A nanobody against YtxJ

The binder covers a patch of helices and adjoining loops on YtxJ, a bacillithiol system protein from Bacillaceae. All structures and outcomes here are computed, and none comes from an experiment.

Target sequence: MDAVVIQTREEFEQLSNQYQNFILFKHSLTCPISAEAKREFDLFCKETDTPVFILYVQKARDLSNEIAFLYSVKHESPQILIFKNNQVIWSDSHSNIKHDLITRQVEQTLK

Starting nanobody: QVQLQESGGGLVQAGGSLRLSCAASERPFSRFTVGWFRQAPGREREFLAQIKFSDDSTYYAESVKDRTTISRDNAKNTVYLEMNNLNADDTGIYFCAAALRRRTNRGAPDLYWGQGTQVTVSS

Here is the predicted structure of the unmutated complex.
Amino acid sequence: MDAVVIQTREEFEQLSNQYQNFILFKHSLTCPISAEAKREFDLFCKETDTPVFILYVQKARDLSNEIAFLYSVKHESPQILIFKNNQVIWSDSHSNIKHDLITRQVEQTLK
Amino acid sequence: QVQLQESGGGLVQAGGSLRLSCAASERPFSRFTVGWFRQAPGREREFLAQIKFSDDSTYYAESVKDRTTISRDNAKNTVYLEMNNLNADDTGIYFCAAALRRRTNRGAPDLYWGQGTQVTVSS
């Protein structure tokens, strides 16, 4: 499944109304750690039927910070967030973003 | 609806301190998180600090954590931001924000913004 790019609060509100369970990846375009995390995220996306979304921090900084505030989750980039019933139930960041770990967490939380 | 009003802004000397207040129109609930943001001229709004009302846990942006304190007075429906050792880069409009998570968790939490208060740091 290809990740859908979001940039605005309105786009996030629409997806959070449409999907109770989804995954958001925060990607930094200028960070080598985020480039590796993006590769891992893309591998996960190929195997999942869970709705997947991505924001680019440099282009969606307001949205990125608002999400952290709204859900009381420390902002990181790169960062992956699993939403279940419109709450963040798991997150990880930086070099910990691995497709095997994401797959396991999705199976344990969303299945 | 929640209405937020910031106060305590103004002119501050470099090296000085600020204490901002955010008054809420309704009594805060355990589902409330209140935070402070700022926007310097020509820049995007940045997060500074938040306090979660369910357990009084706080979180600070790394750039300001060593000189910033967020606190609340529930009896006055007021949240405070204190920041020490100010410099010119702290000049901007400071906004209070509130997030209210709905009981059913349908959709994103409601987000409310105050009008902002200007802080100007002079040398």
């Amino acid at each position: 499944m290809d990740a859908v790019v979001i940039q605005t609060r309105e786009e996030f509100e629409q997806l959070s109304n449409q999907y109770q369970n989804f995954i958001l990846f925060k990607h930094s375009l200028t960070c080598p750690i985020s480039a590796e995390a993006k590769r891992e995220f893309d591998l996960f996306c190929k195997e999942t039927d869970t709705p997947v979304f991505i924001l680019y921090v440099q282009k969606a900084r307001d949205l990125s910070n608002e999400i952290a505030f709204l859900y009381s989750v420390k902002h990181e980039s790169p960062q992956i967030l699993i939403f279940k019933n419109n709450q963040v139930i798991w997150s990880d960041s930086h070099s910990n973003i691995k497709h095997d770990l994401i797959t396991r967490q999705v199976e344990q939380t969303l299945k | 609806q929640v209405q937020l009003q910031e106060s305590g802004g103004g002119l501050v000397q470099a090296g000085g301190s600020l204490r901002l207040s955010c008054a809420a129109s309704e009594r805060p609930f355990s589902r409330f998180t209140v935070g402070w943001f700022r926007q310097a001229p020509g820049r995007e709004r940045e997060f500074l600090a938040q306090i979660k009302f369910s357990d009084d846990s706080t979180y600070y942006a790394e750039s300001v954590k060593d000189r910033t304190t967020i606190s609340r007075d529930n009896a006055k429906n007021t949240v405070y931001l204190e920041m020490n050792n100010l410099n010119a880069d702290d000049t901007g409009i400071y906004f209070c924000a509130a997030a209210l998570r709905r009981r059913t968790n349908r959709g994103a939490p409601d987000l409310y913004w105050g009008q902002g208060t200007q802080v100007t740091v002079s040398s």

Numbering runs sequentially along each chain and follows no antibody scheme. In the starting design, our first baseline, binder T33, F37, Q50, A97, A99 and L111 surround target F69. The binder's CDR3 loop also lies across target L70 and Y71 and reaches N86. Every replacement below is in the binder.

With N105T/R106P/P109R, all in CDR3, binding would probably be severely compromised. The complex cannot be placed reliably, so no new contacts can be read. Moving a proline along the loop may disturb a shape that holds binder P109 against target L70 and Y71 and binder N105 against target N86.

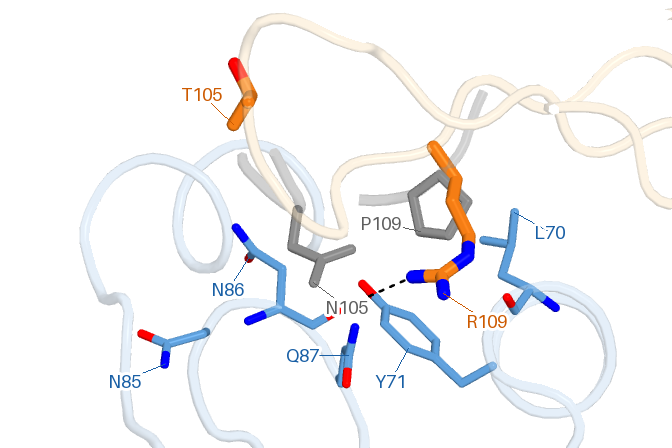
P109R and N105T near target L70, Y71, N86 and Q87, with old side chains gray, new ones orange and target residues blue. Only one of the repeated predictions is pictured each time, with dashes for its possible hydrogen bonds; the description keeps to bonds found in a majority of the models.

Calculations indicate that A98L/G107S/P109I strongly disfavors the complex. Isoleucine keeps proline's contacts with target L70 and Y71, and serine's backbone hydrogen-bonds to target N86. However, binder N105 loses its bond to N86, and binder A108 leaves target F12 and S16, suggesting that the loop sits differently.

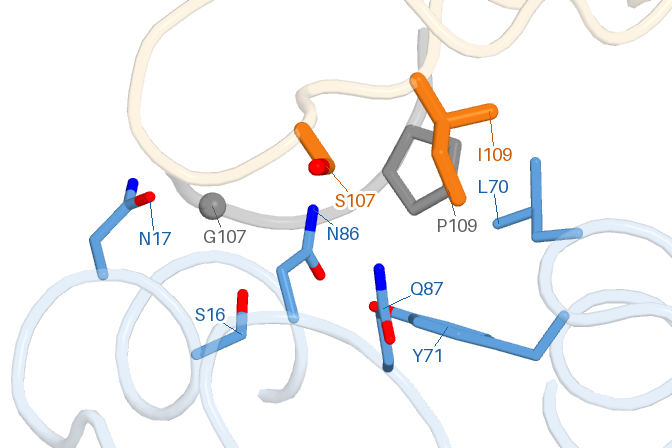
P109I and G107S with target S16, L70, Y71 and N86.

N105K makes the binder stickier in the prediction and becomes the baseline. Asparagine lay against target Q87, whereas lysine rests on target Q20 and N85 and bonds backbone to backbone with N86. Binder R106 also settles against target N17, Y19 and Q20. The long side chain appears to help seat this stretch of CDR3 on a polar surface, with no salt bridge involved.

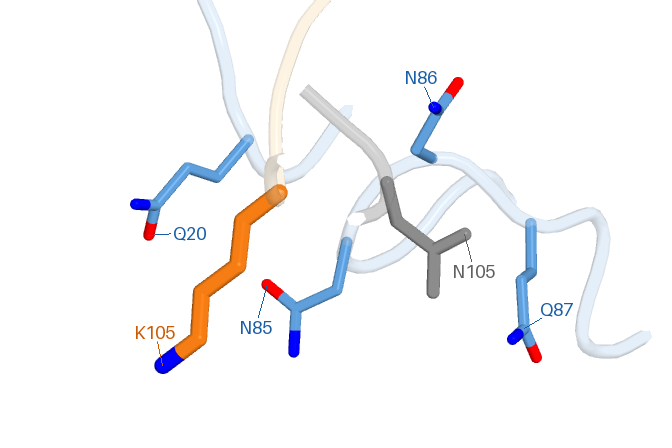
N105K with target Q20, N85, N86 and Q87.

For V34P/R102Y/K105A, predicted binding deteriorates. Alanine only brushes target N86 and lacks lysine's reach to Q20 and N85, while binder R106 leaves target N17 and Y19. Proline stays marginal to target F69, and tyrosine finds no lasting partner. New contacts elsewhere with target F69 and S72 apparently do not compensate.

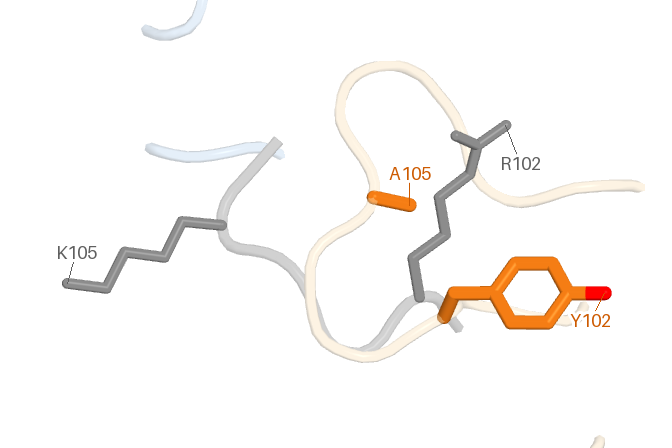
K105A and R102Y, with the old binder laid onto the new pose and no target residue close enough to draw.

A97T/R102H/K105N would probably weaken binding. Threonine meets target F69 as alanine did, and histidine makes no stable contact. The restored asparagine bonds to target N86 but gives up Q20 and N85, and binder R106 loses its neighboring contacts. This reverses the earlier change at 105, making the missing lysine a likely cause.

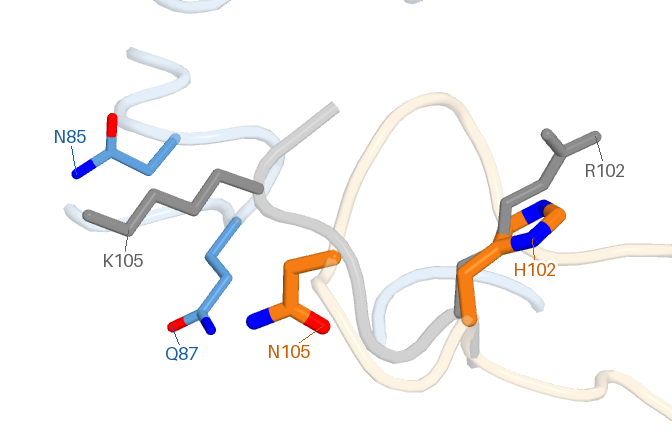
K105N and R102H near target N85 and Q87, with the old binder laid onto the new pose.

L111W is calculated to disfavor the complex heavily. Leucine, near the end of CDR3, fits among target R9, E66, F69 and L70. Tryptophan keeps R9 and L70 and picks up E13, but loses E66 and F69. Its broad, rigid ring seems unable to occupy the space that suits leucine.

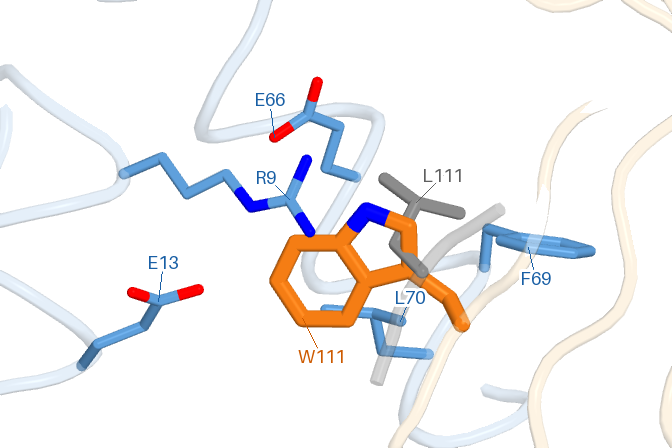
L111W among target R9, E13, E66, F69 and L70.

F29D/A98L/A99G renders the modelled binder stickier, and all three replacements enter the baseline. Position 29 in CDR1 has no lasting target contact either way, and 98 still only grazes target F69. Glycine largely gives up alanine's contact with target F69 and L70, while binder A108 gains target E13. These contacts do not explain the improvement or single out a replacement.

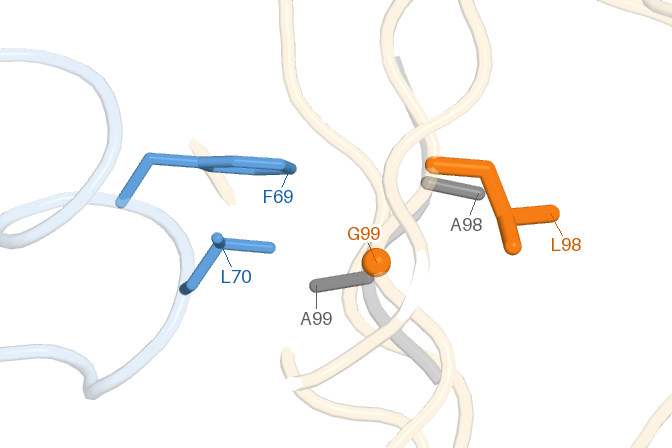
A99G and A98L beside target F69 and L70.

The forecast for L98A/G107E/L111K is that binding deteriorates sharply. No dependable arrangement of the complex emerges. In the baseline, binder G107 hydrogen-bonds through its backbone to target S16 and N86, and binder L111 touches the hydrophobic target residues F69 and L70. A bulky acid could crowd the first site, and a charge may be poorly tolerated at the second.

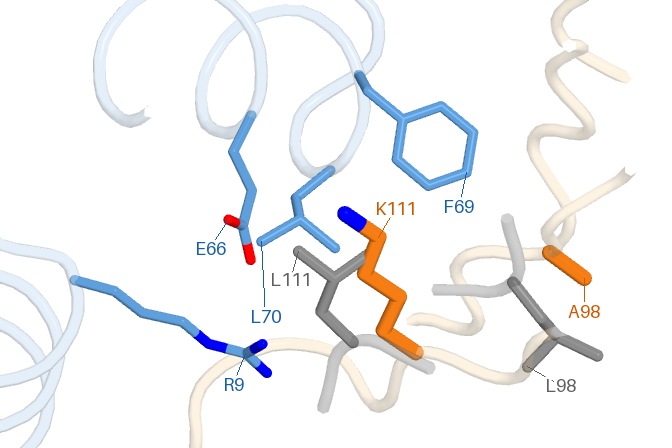
L111K and L98A with target R9, E66, F69 and L70.

If V34F/R106K/P109K were introduced, binding would probably suffer badly. At 106, lysine retains arginine's contact with target N17 and its bond to the Q18 backbone, but loses Q20 and N86. Lysine at 109 still meets target L70 and Y71, and phenylalanine remains peripheral. Binder Y59, T104 and K105 also lose contacts, so keeping a positive charge at 106 does not preserve the interface in this combination.

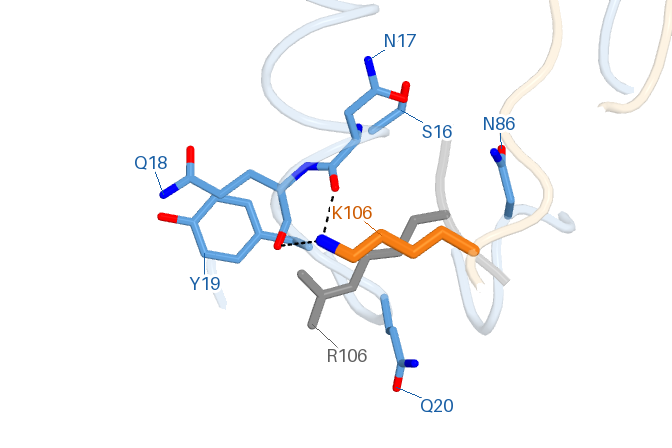
R106K with target N17, Q18, Q20 and N86.

Calculations weigh strongly against complex formation with K105R/R106F/P109L. Arginine at 105 holds none of lysine's contacts, despite sharing its charge. Phenylalanine covers target N17, Y19 and Q20, but its ring cannot supply the hydrogen bond to Q18. Leucine keeps target L70 and Y71, yet binder T104 and G107 lose their backbone bonds, which suggests a disturbed loop.

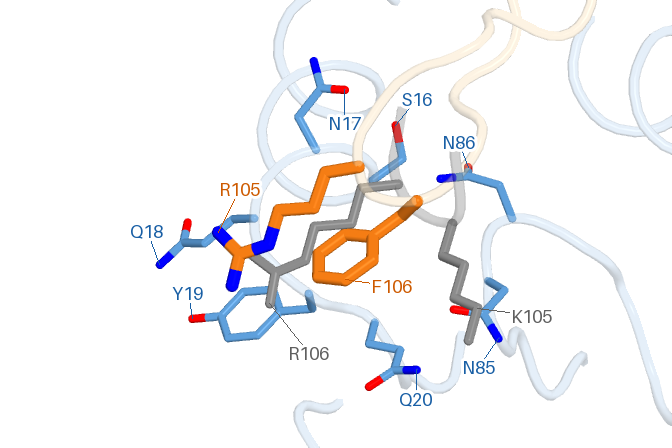
R106F and K105R with target N17, Q18, Y19, Q20 and N85.

P109R alone leaves the binder less sticky in the model. Arginine keeps target L70 and Y71 and adds hydrogen bonds involving target R9, L70 and N86, while binder T104 loses its bond to N86. The added bonds bring no net benefit. Since isoleucine, lysine and leucine also reached L70 and Y71, proline's particular value may be its restraint of the backbone.

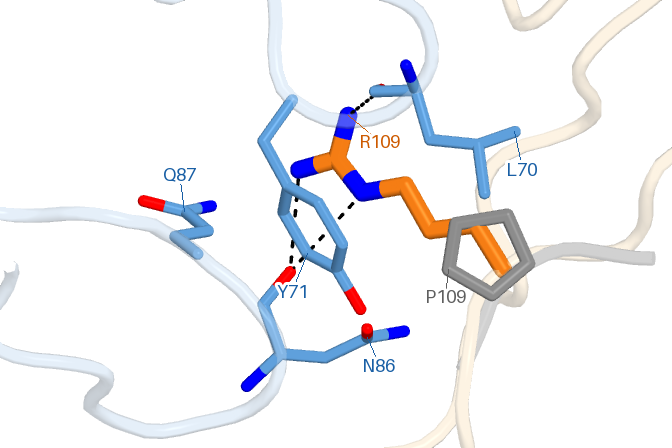
P109R with target L70, Y71, N86 and Q87.

With V34L/R106V/P109D, expected binding falls steeply. The binder's position is too uncertain for contacts to be assigned. Valine cannot reproduce arginine's side-chain bond to target Q18, and aspartate would put a charge beside target L70 and Y71, so either could contribute.

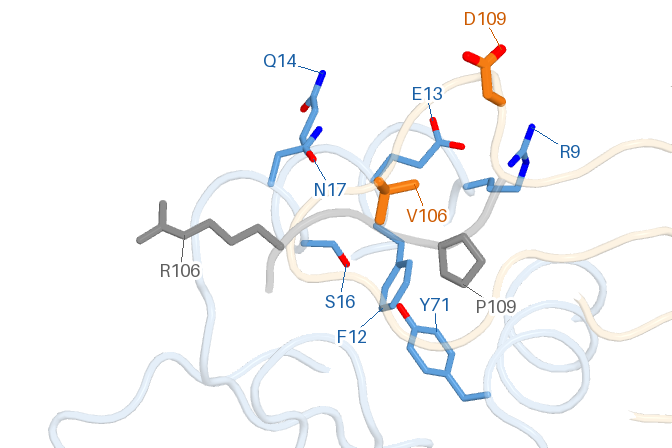
R106V and P109D near target R9, F12, S16, N17 and Y71, with the variant laid onto the earlier design's pose.

D110L would probably leave binding about the same, and the baseline keeps aspartate. The acid only skims target L70, and leucine only skims R9 and L70. Although both its neighbors in CDR3 engage the target, this side chain seems too peripheral for the change to matter.

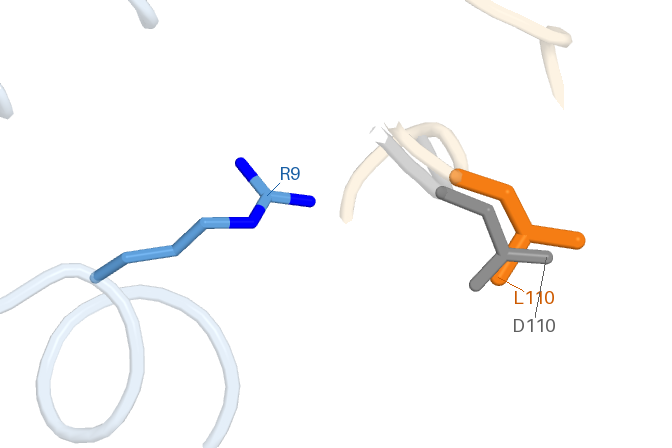
D110L near target R9.

A97T/R106G/G107V is computed to disfavor the complex strongly. Threonine again maintains contact with target F69. Glycine at 106 loses arginine's hold on target N17, Q18 and Q20, while valine at 107 keeps the bond to N86 but loses S16. Binder T104 and K105 lose their bonds to N86 too, suggesting that these residues support one another.

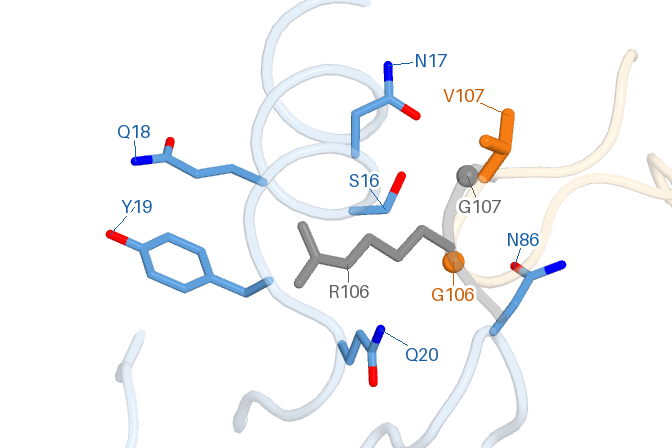
R106G and G107V with target S16, N17, Q18, Q20 and N86.

Q50N/Y59F/R102K yields a binder predicted to be stickier and becomes the baseline. In CDR2, the shorter asparagine preserves glutamine's hydrogen bonds to target S72 and the F69 backbone. Phenylalanine, lacking tyrosine's hydroxyl, extends its contact from target K74 to S72 and V73, while position 102 stays marginal. Binder framework residues F37 and F47 gain contacts around target N65 and A68, though binder L111 loses target L70. Closer seating of this face is plausible, but no replacement can be credited alone.

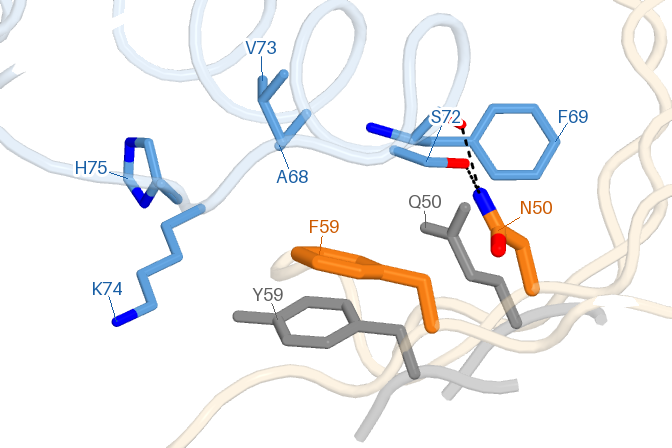
Q50N and Y59F with target F69, S72, V73 and K74.

The outlook for F59W/R106W/D110K is much poorer predicted binding. Tryptophan at 59 merely grazes target K74, and at 106 it retains only target Q20, losing arginine's hydrogen bonds. Lysine at 110 has no stable partner. Binder F47 and T104 also lose contacts, so the larger rings may prevent close seating.

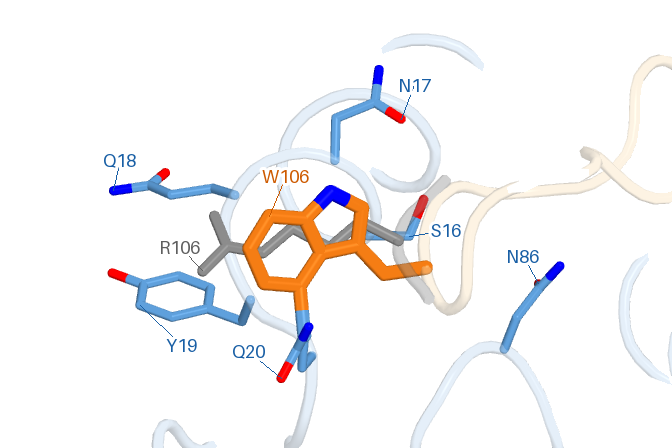
R106W with target N17, Q18, Q20 and N86.

The best design overall carries F29D/Q50N/Y59F/A98L/A99G/R102K/N105K. It is predicted to bind far better than the start, with a confidently modelled interface.

Final nanobody: QVQLQESGGGLVQAGGSLRLSCAASERPDSRFTVGWFRQAPGREREFLANIKFSDDSTFYAESVKDRTTISRDNAKNTVYLEMNNLNADDTGIYFCALGLRKRTKRGAPDLYWGQGTQVTVSS

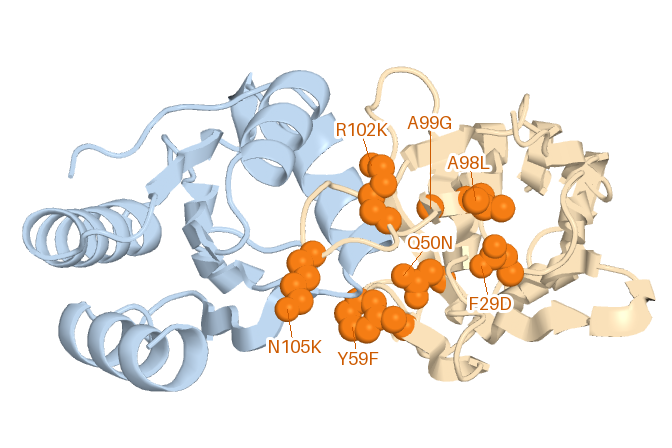
The whole final complex, with the target pale blue, the binder pale orange and side chains that differ from the start as orange spheres.

The predictions favor a binder that encloses target F69, here with T33, F37, F47, N50, A97 and L111. Leucine suits binder position 111 much better than tryptophan. Beside this cluster, the favored combination has a small amide at 50 bonding to target F69 and S72, and phenylalanine at 59 lying along target S72 to K74.

They also favor a CDR3 that sets its backbone against target S16 and N86. That arrangement goes with lysine at 105 reaching target Q20 and N85, arginine at 106 bonding to target Q18, glycine at 107, and proline at 109 over target L70 and Y71. The preferences at 105, 109 and 111 have support from single replacements, while the others rest on combinations. Position 110 tolerates leucine without predicted gain. The changes to avoid are extra bulk at 111, loss of the proline, and replacements from 105 to 107 that disrupt the loop's hydrogen bonds, even when they conserve charge.